# Nanobody mutations at the surface of a Massilia PAAR domain-containing protein

Target, a PAAR domain-containing protein from unclassified Massilia: MPDRFYMTLGATTTAGGEVTSASSLTAIDGAAIALEGDTVSCPRCLSDGVIAPDGPRLDVAHEGRQYALDGDLCLCKCNPPPRLVAVQTRSGQRVEA

Starting binder, a 118-residue nanobody: QVQLVESGGGLVQPGGSLRLSCVASGFTEDTLTMNWFRQAPGKEREFVAGVVVFTGSTYYADSVKGRFTVSRDDAKNTVYLQMNSLKPEDTGVYYCKRLDYPSLKVLWGQGTQVTVSS

A model of the two together, with the target as the first chain:
Amino acid sequence: MPDRFYMTLGATTTAGGEVTSASSLTAIDGAAIALEGDTVSCPRCLSDGVIAPDGPRLDVAHEGRQYALDGDLCLCKCNPPPRLVAVQTRSGQRVEA
Amino acid sequence: QVQLVESGGGLVQPGGSLRLSCVASGFTEDTLTMNWFRQAPGKEREFVAGVVVFTGSTYYADSVKGRFTVSRDDAKNTVYLQMNSLKPEDTGVYYCKRLDYPSLKVLWGQGTQVTVSS
């Protein structure tokens, strides 16, 4: 069972935001997996954010960009940044805490 | 002309340490993340370690966590990788990678060889 789930287009943040772009070529249940640098809306600070990695992950990447995982950061104007919240629990990375 | 230049590679015994440097020049956009990747013979290039420039947060591949540390010297536009407790499986060419913001262009350095062998 994965410890960190992949973030997909339309998934949420702890601040009520949503992932608005997903640049990978892989989808889960019809929603593409997002990468670092993909965009996220944020209704809390009313700014658009970008996904940035946080925490352990496997050594895989999509053309040099990290796959977005639950718990990664939404770098918007909020301080601290909101965290990404996965909407699916079928696929992810098995990493040690 | 935009460039990433790695240095600091070499031959080291198991259990040893090396410090890699990556000097960036010629960029006109901000940097979102800087990463280290590595490629062993016959294998795909794999992620090793990274830093989010705006926050200073660092993140690591599971296989190197606790042994490798990323740091920065912004005055010199340089990112470092301190590699401790090196193992033969750490052998490979280490690449610096930059992700630009807002264009999200990926640029790679030419690499520096690290060989961990008795």
């Amino acid at each position: 069972m994965p410890d960190r789930f992949y973030m997909t287009l339309g998934a949420t943040t702890t601040a009520g935001g949503e992932v608005t772009s997903a640049s990978s070529l892989t989808a889960i249940d019809g929603a593409a997996i997002a990468l670092e640098g993909d965009t996220v809306s944020c209704p809390r600070c009313l700014s658009d954010g970008v996904i940035a990695p946080d925490g352990p992950r496997l050594d895989v990447a999509h053309e040099g960009r990290q796959y977005a995982l639950d718990g990664d950061l939404c770098l918007c104007k909020c301080n601290p940044p909101p965290r990404l919240v996965a909407v699916q629990t079928r696929s992810g990375q098995r990493v040690e805490a | 002309q935009v460039q990433l230049v790695e240095s600091g590679g070499g031959l080291v015994q198991p259990g040893g340490s090396l410090r890699l440097s990556c000097v960036a020049s010629g960029f006109t956009e901000d940097t979102l993340t800087m990463n280290w990747f590595r490629q062993a013979p016959g294998k795909e290039r794999e992620f090793v370690a990274g830093v989010v420039v705006f926050t200073g947060s660092t993140y690591y591949a599971d296989s190197v966590k606790g042994r490798f540390t990323v740091s920065r010297d912004d005055a010199k536009n340089t990112v470092y990788l301190q590699m401790n407790s090196l193992k033969p499986e750490d052998t490979g060419v280490y690449y610096c990678k930059r992700l630009d913001y807002p264009s999200l262009k990926v640029l790679w350095g030419q690499g520096t060889q690290v060989t961990v062998s008795s």

The site spans target strand residues, including Gly37, Val50 and Ala52, and loops carrying Glu36, Pro53 to Asp59, and Gly64 to Gln66. It mixes small hydrophobic patches with charged side chains and exposed backbone. The starting nanobody meets it with all three complementarity-determining regions (CDRs) and part of its framework. Numbering is sequential along each chain and follows no antibody scheme. All structures and binding effects described here are computed, not measured.

## Y101M

Basically, Y101M pushes predicted binding sharply downward from the starting design, which remains the current lead. Tyr101 in CDR3 rests against target Val50, whereas the methionine design has no reliable docking geometry. A flexible hydrophobic chain is apparently a poor substitute for the broad ring.

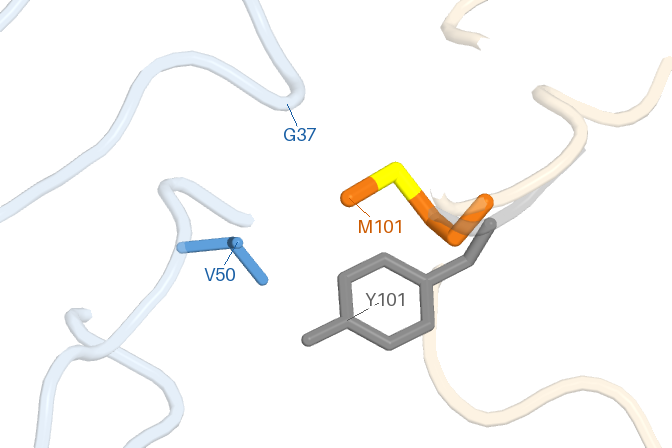
Y101M near target Gly37 and Val50, with the old side chain gray, the new one orange and target residues blue. Each close-up shows one of several predicted models, with close polar atoms joined by dashes; a bond that most other predictions lack is treated as absent in the text.

## Y59I

Here Y59I is examined, and predicted binding is greatly diminished by it. Tyr59 in CDR2 lies against target Pro53, a pairing in which an aromatic face can cover the proline ring. Isoleucine offers no such face, which may be why the binder can no longer be placed with confidence.

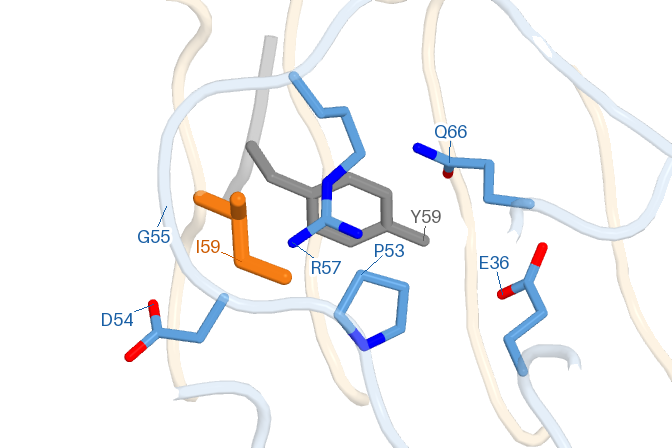
Y59I with target Pro53, Asp54, Gly55 and Gln66.

## Y59V

The Y59V form of the binder is predicted to grip the target far less tightly. No dependable complex emerges once the tyrosine contact with target Pro53 is removed. Valine is branched like isoleucine and shorter still, suggesting that hydrophobicity without the ring's reach is insufficient.

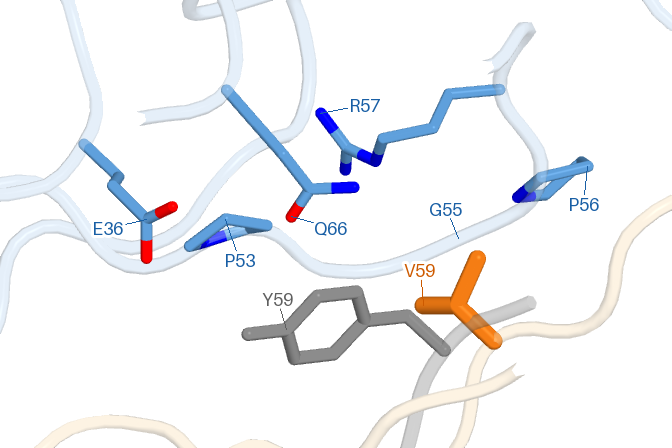
Y59V with target Pro53, Gly55, Pro56 and Arg57.

## L104Y

Under L104Y, computed affinity goes down steeply. Leu104 in CDR3 sits against target Gly37, where the absence of a side chain allows a close approach to the backbone. The bulkier, more rigid tyrosine may not fit there, although its complex is too uncertain to establish a clash.

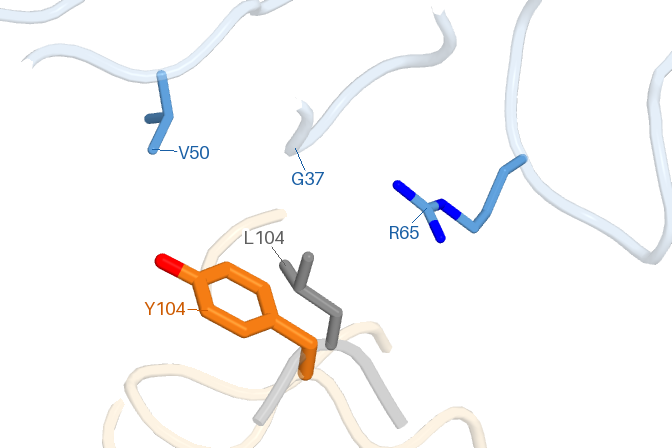
L104Y laid onto the earlier design's pose, beside target Gly37, Val50 and Arg65.

## S57M

After S57M, the binder is expected to bind much more loosely. Ser57 in CDR2 has no persistent partner on the target, yet the methionine design lacks a well-defined binding mode. The contacts do not explain this loss.

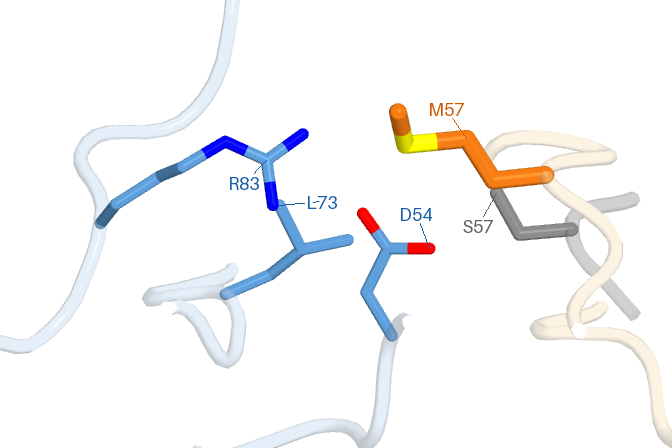
S57M with target Asp54, Leu73 and Arg83.

## F54Q

F54Q pushes predicted binding upward. Phe54 in CDR2 makes no lasting contact with the target, while Gln54 settles against target Leu75. Glutamine's flexibility may let its methylene groups meet the leucine while its amide stays hydrated. This design becomes the current lead, and F54Q is carried forward.

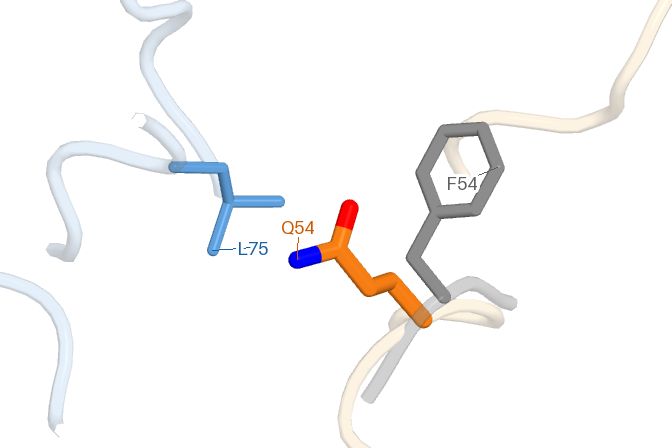
F54Q beside target Leu75.

## T33A

Here T33A is examined, and modelled binding falls far below that of the current lead. Thr33 in CDR1 donates a hydrogen bond to target Glu36. Alanine has no hydroxyl to offer the carboxylate, a plausible reason why this design finds no convincing position on the target.

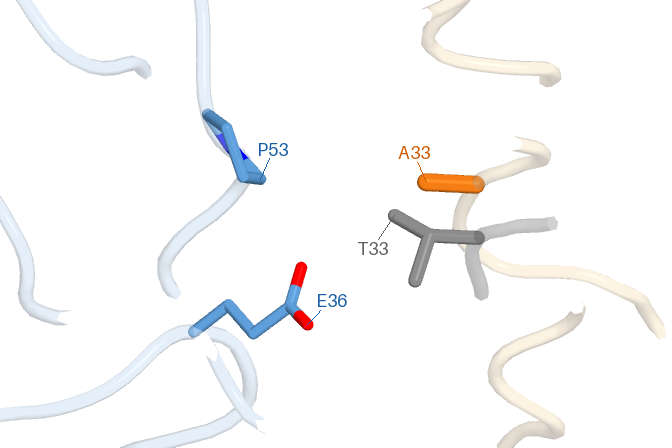
T33A with target Glu36 and Pro53.

## T33I

The T33I form is predicted to hold the target much less tightly. Isoleucine keeps threonine's branching but gives up the hydrogen bond to target Glu36, and the docking is again uncertain. Since both a smaller and a larger nonpolar residue do poorly, the hydroxyl is probably what matters.

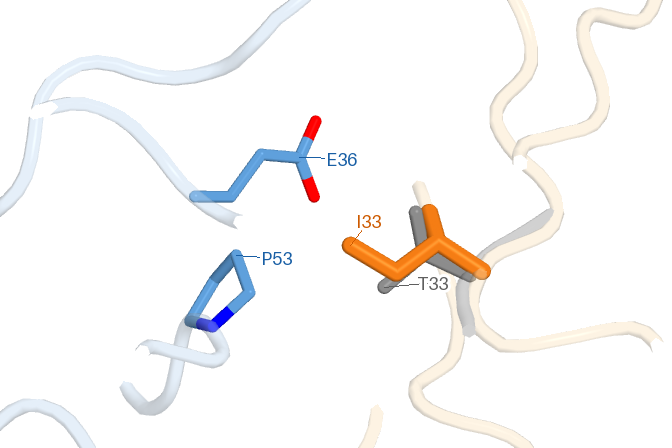
T33I laid onto the earlier design's pose, beside target Glu36 and Pro53.

## Y59V

Under Y59V, now combined with F54Q, predicted affinity again goes down sharply. In the current lead, Tyr59 touches target Gln66 as well as Pro53, while the valine design yields no trustworthy complex. The gain at binder position 54 evidently does not make the ring dispensable.

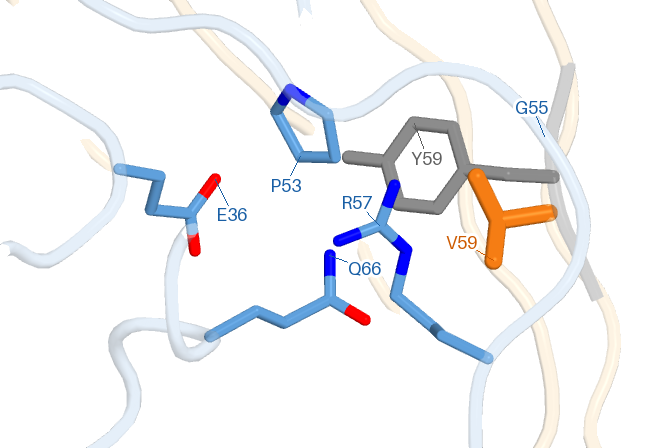
Y59V with target Pro53, Gly55, Arg57 and Gln66.

## L104K

After L104K, the binder is expected to bind far more loosely. Leucine's contact with target Gly37 gives way to a lysine hydrogen bond with target Ser21 and a salt bridge with Asp38. Elsewhere, binder Leu32 reaches target Val50, and binder Ser57 hydrogen-bonds to target Asp54.

However, Lys104 also lies against target Arg65, bringing like charges together. That repulsion and the cost of stripping water from lysine may outweigh the added interactions.

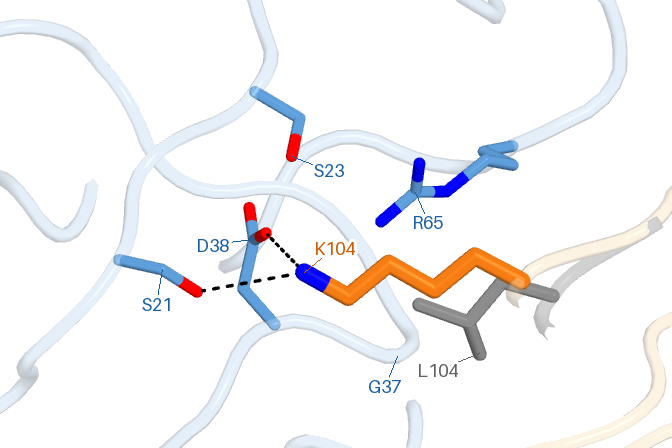
L104K with target Ser21, Gly37, Asp38 and Arg65.

## Y101V

Basically, Y101V pushes computed binding far downward. The ring that covers target Val50 is gone, and the bound arrangement is unresolved. Together with Y101M, this suggests that the position needs tyrosine's size or shape, though a role for its hydroxyl is not excluded.

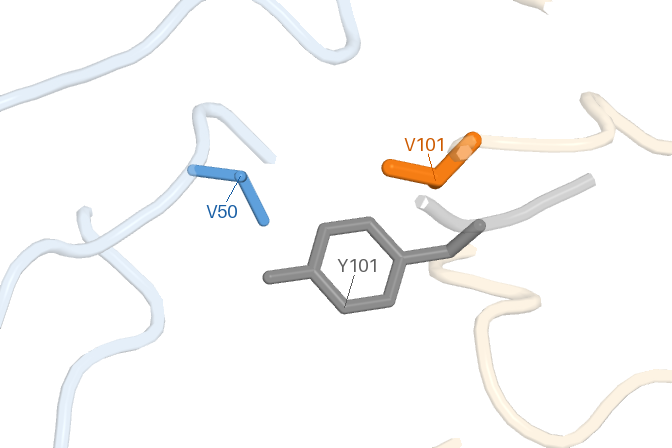
Y101V beside target Val50.

## L99I

Here L99I is examined, and predicted binding is severely diminished. Leu99 in CDR3 nestles against target Glu36 and Arg65, but the isoleucine design cannot be docked reliably. The two residues are isomers, so moving the branch toward the backbone presumably disturbs either the local fit or the loop's conformation.

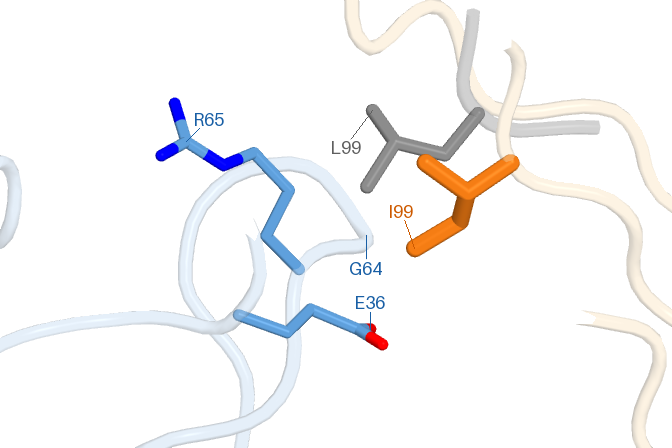
L99I with target Glu36, Gly64 and Arg65.

## N35M

The N35M form of the binder is predicted to grip the target more tightly. Asn35 in CDR1 hydrogen-bonds to target Gln66, whereas Met35 packs against both Gln66 and Pro53. The longer nonpolar chain may fill this space well enough to repay the lost bond.

Neighboring contacts also shift and may contribute. Binder Leu32 gains target Val50, and framework Phe37 moves from target Ala61 and Gly64 to Asp59 and Gln66. Binder Glu46 no longer sits near the like charge of target Asp59. The F54Q+N35M design becomes the current lead.

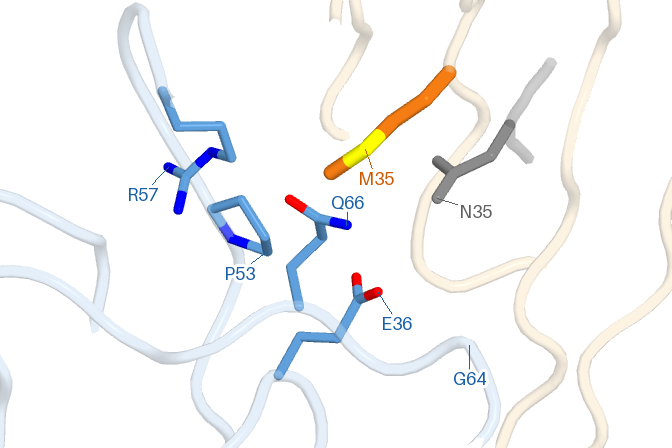
N35M with target Glu36, Pro53, Arg57 and Gln66.

## Y59Q

Under Y59Q, modelled affinity goes down markedly. In the current lead, Tyr59 extends along target Pro53, Asp54 and Gly55 and hydrogen-bonds to the Pro53 backbone. The glutamine design has no clear bound orientation, suggesting that hydrogen-bonding capacity alone cannot replace the ring.

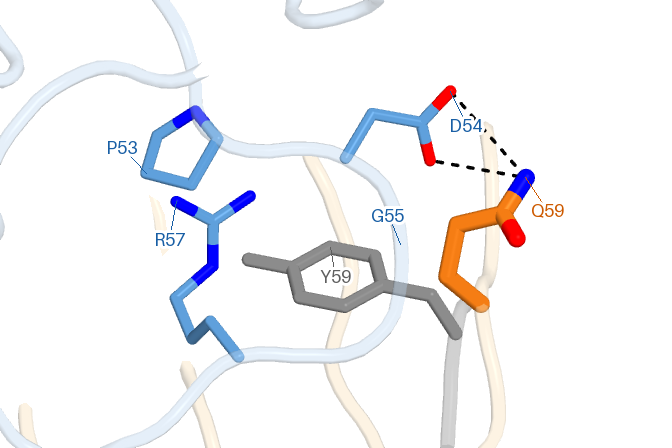
Y59Q with target Pro53, Asp54, Gly55 and Arg57.

## K97Y

After K97Y, the binder is expected to bind much more weakly. Lys97 in CDR3 forms a salt bridge with target Glu36 and a hydrogen bond to the backbone of target Gly64. Tyrosine removes the positive charge and adds bulk, either of which could explain why no credible complex is obtained.

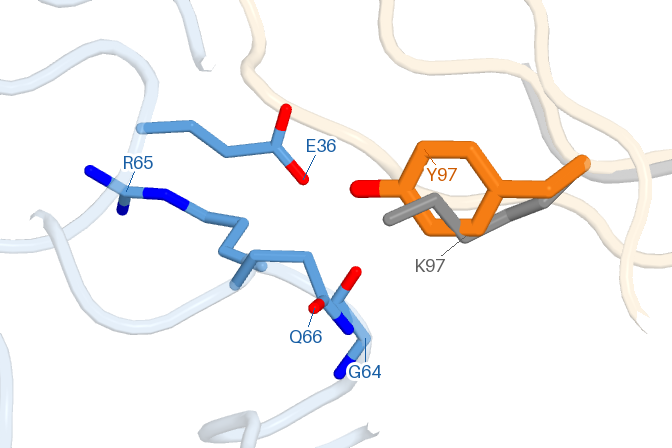
K97Y laid onto the earlier design's pose, beside target Glu36, Gly64, Arg65 and Gln66.

## Y59E

Y59E pushes predicted binding steeply downward. Without tyrosine's packing and its bond to the target Pro53 backbone, the binder's placement becomes uncertain. Glutamate could also repel target Asp54, but neutral replacements fare badly too, so loss of the tyrosine is the simpler explanation.

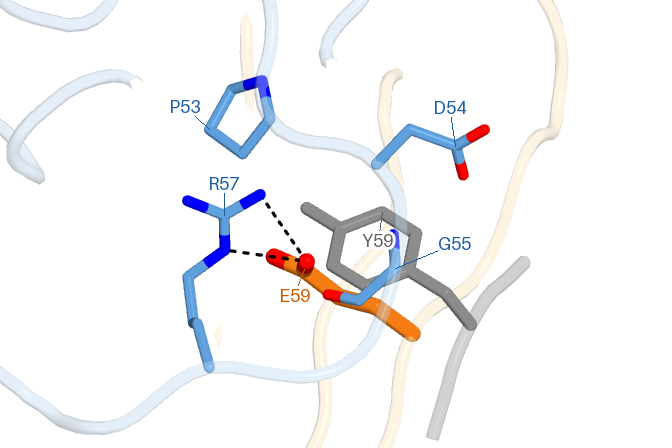
Y59E with target Pro53, Asp54, Gly55 and Arg57.

## V106T

Here V106T is examined, and computed binding is strongly diminished by it. Val106 in CDR3 touches target Gly64. Threonine keeps that contact and adds a hydrogen bond to the glycine backbone, while binder Phe37 loses its contact with target Gln66. The new bond may not repay the desolvation of a hydroxyl, although these modest changes do not fully account for so large a drop.

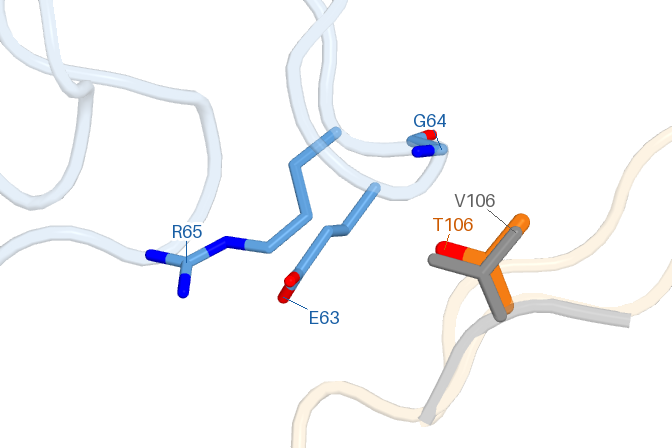
V106T with target Glu63, Gly64 and Arg65.

## V52G

The V52G form is predicted to grip the target less tightly. Val52 in CDR2 covers a hydrophobic patch of target Ala52, Leu73 and Leu75, while glycine keeps no consistent contact. Binder Thr33 picks up target Pro53, but binder Leu32 loses target Val50. Uncovering the patch probably drives the decline, and the current lead is retained.

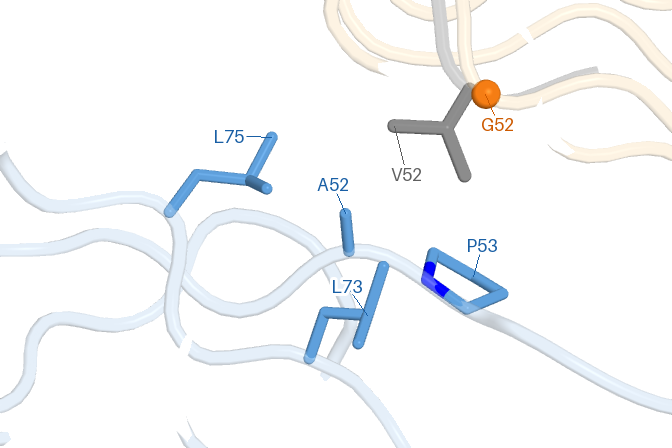
V52G with target Ala52, Pro53, Leu73 and Leu75.

## Final sequence and interface preferences

The best design overall is F54Q+N35M, with a confidently modelled interface and much stronger predicted binding than the starting nanobody.

Final binder: QVQLVESGGGLVQPGGSLRLSCVASGFTEDTLTMMWFRQAPGKEREFVAGVVVQTGSTYYADSVKGRFTVSRDDAKNTVYLQMNSLKPEDTGVYYCKRLDYPSLKVLWGQGTQVTVSS

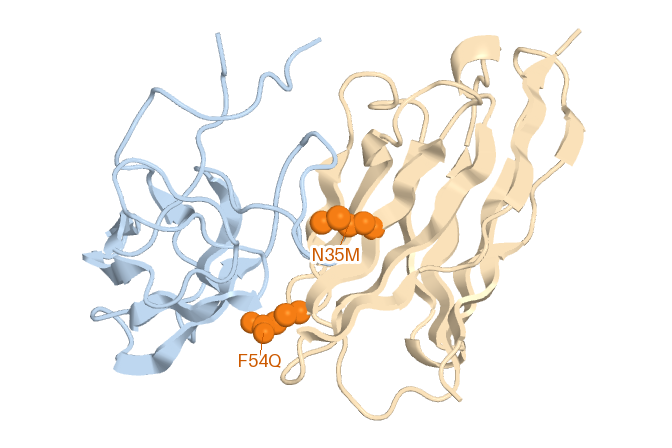
The whole final complex, with the target pale blue, the binder pale orange and the mutated side chains as orange spheres.

The predictions favor a binder that gives target Glu36 polar partners, namely a hydroxyl at position 33 and a positive charge at 97. Around these, they favor tyrosine at 59 along the target Pro53 loop, tyrosine at 101 against target Val50, and aliphatic packing from Val52, Leu99, Leu104 and Val106. The gains come from flexible side chains that add packing: methionine at 35 against target Pro53 and Gln66, and glutamine at 54 against target Leu75. The framework also takes part, including an Arg45 salt bridge to target Asp59, but its preferences are untested.

The predictions disfavor replacing either interface tyrosine with a non-aromatic residue, removing the partners of target Glu36, or putting a positive charge beside target Arg65. They also argue against methionine at binder position 57, tyrosine at 104 and glycine at 52. Even conservative changes at 99 and 106 are costly in the models, and an extra hydrogen bond or salt bridge is no assurance of stronger predicted binding.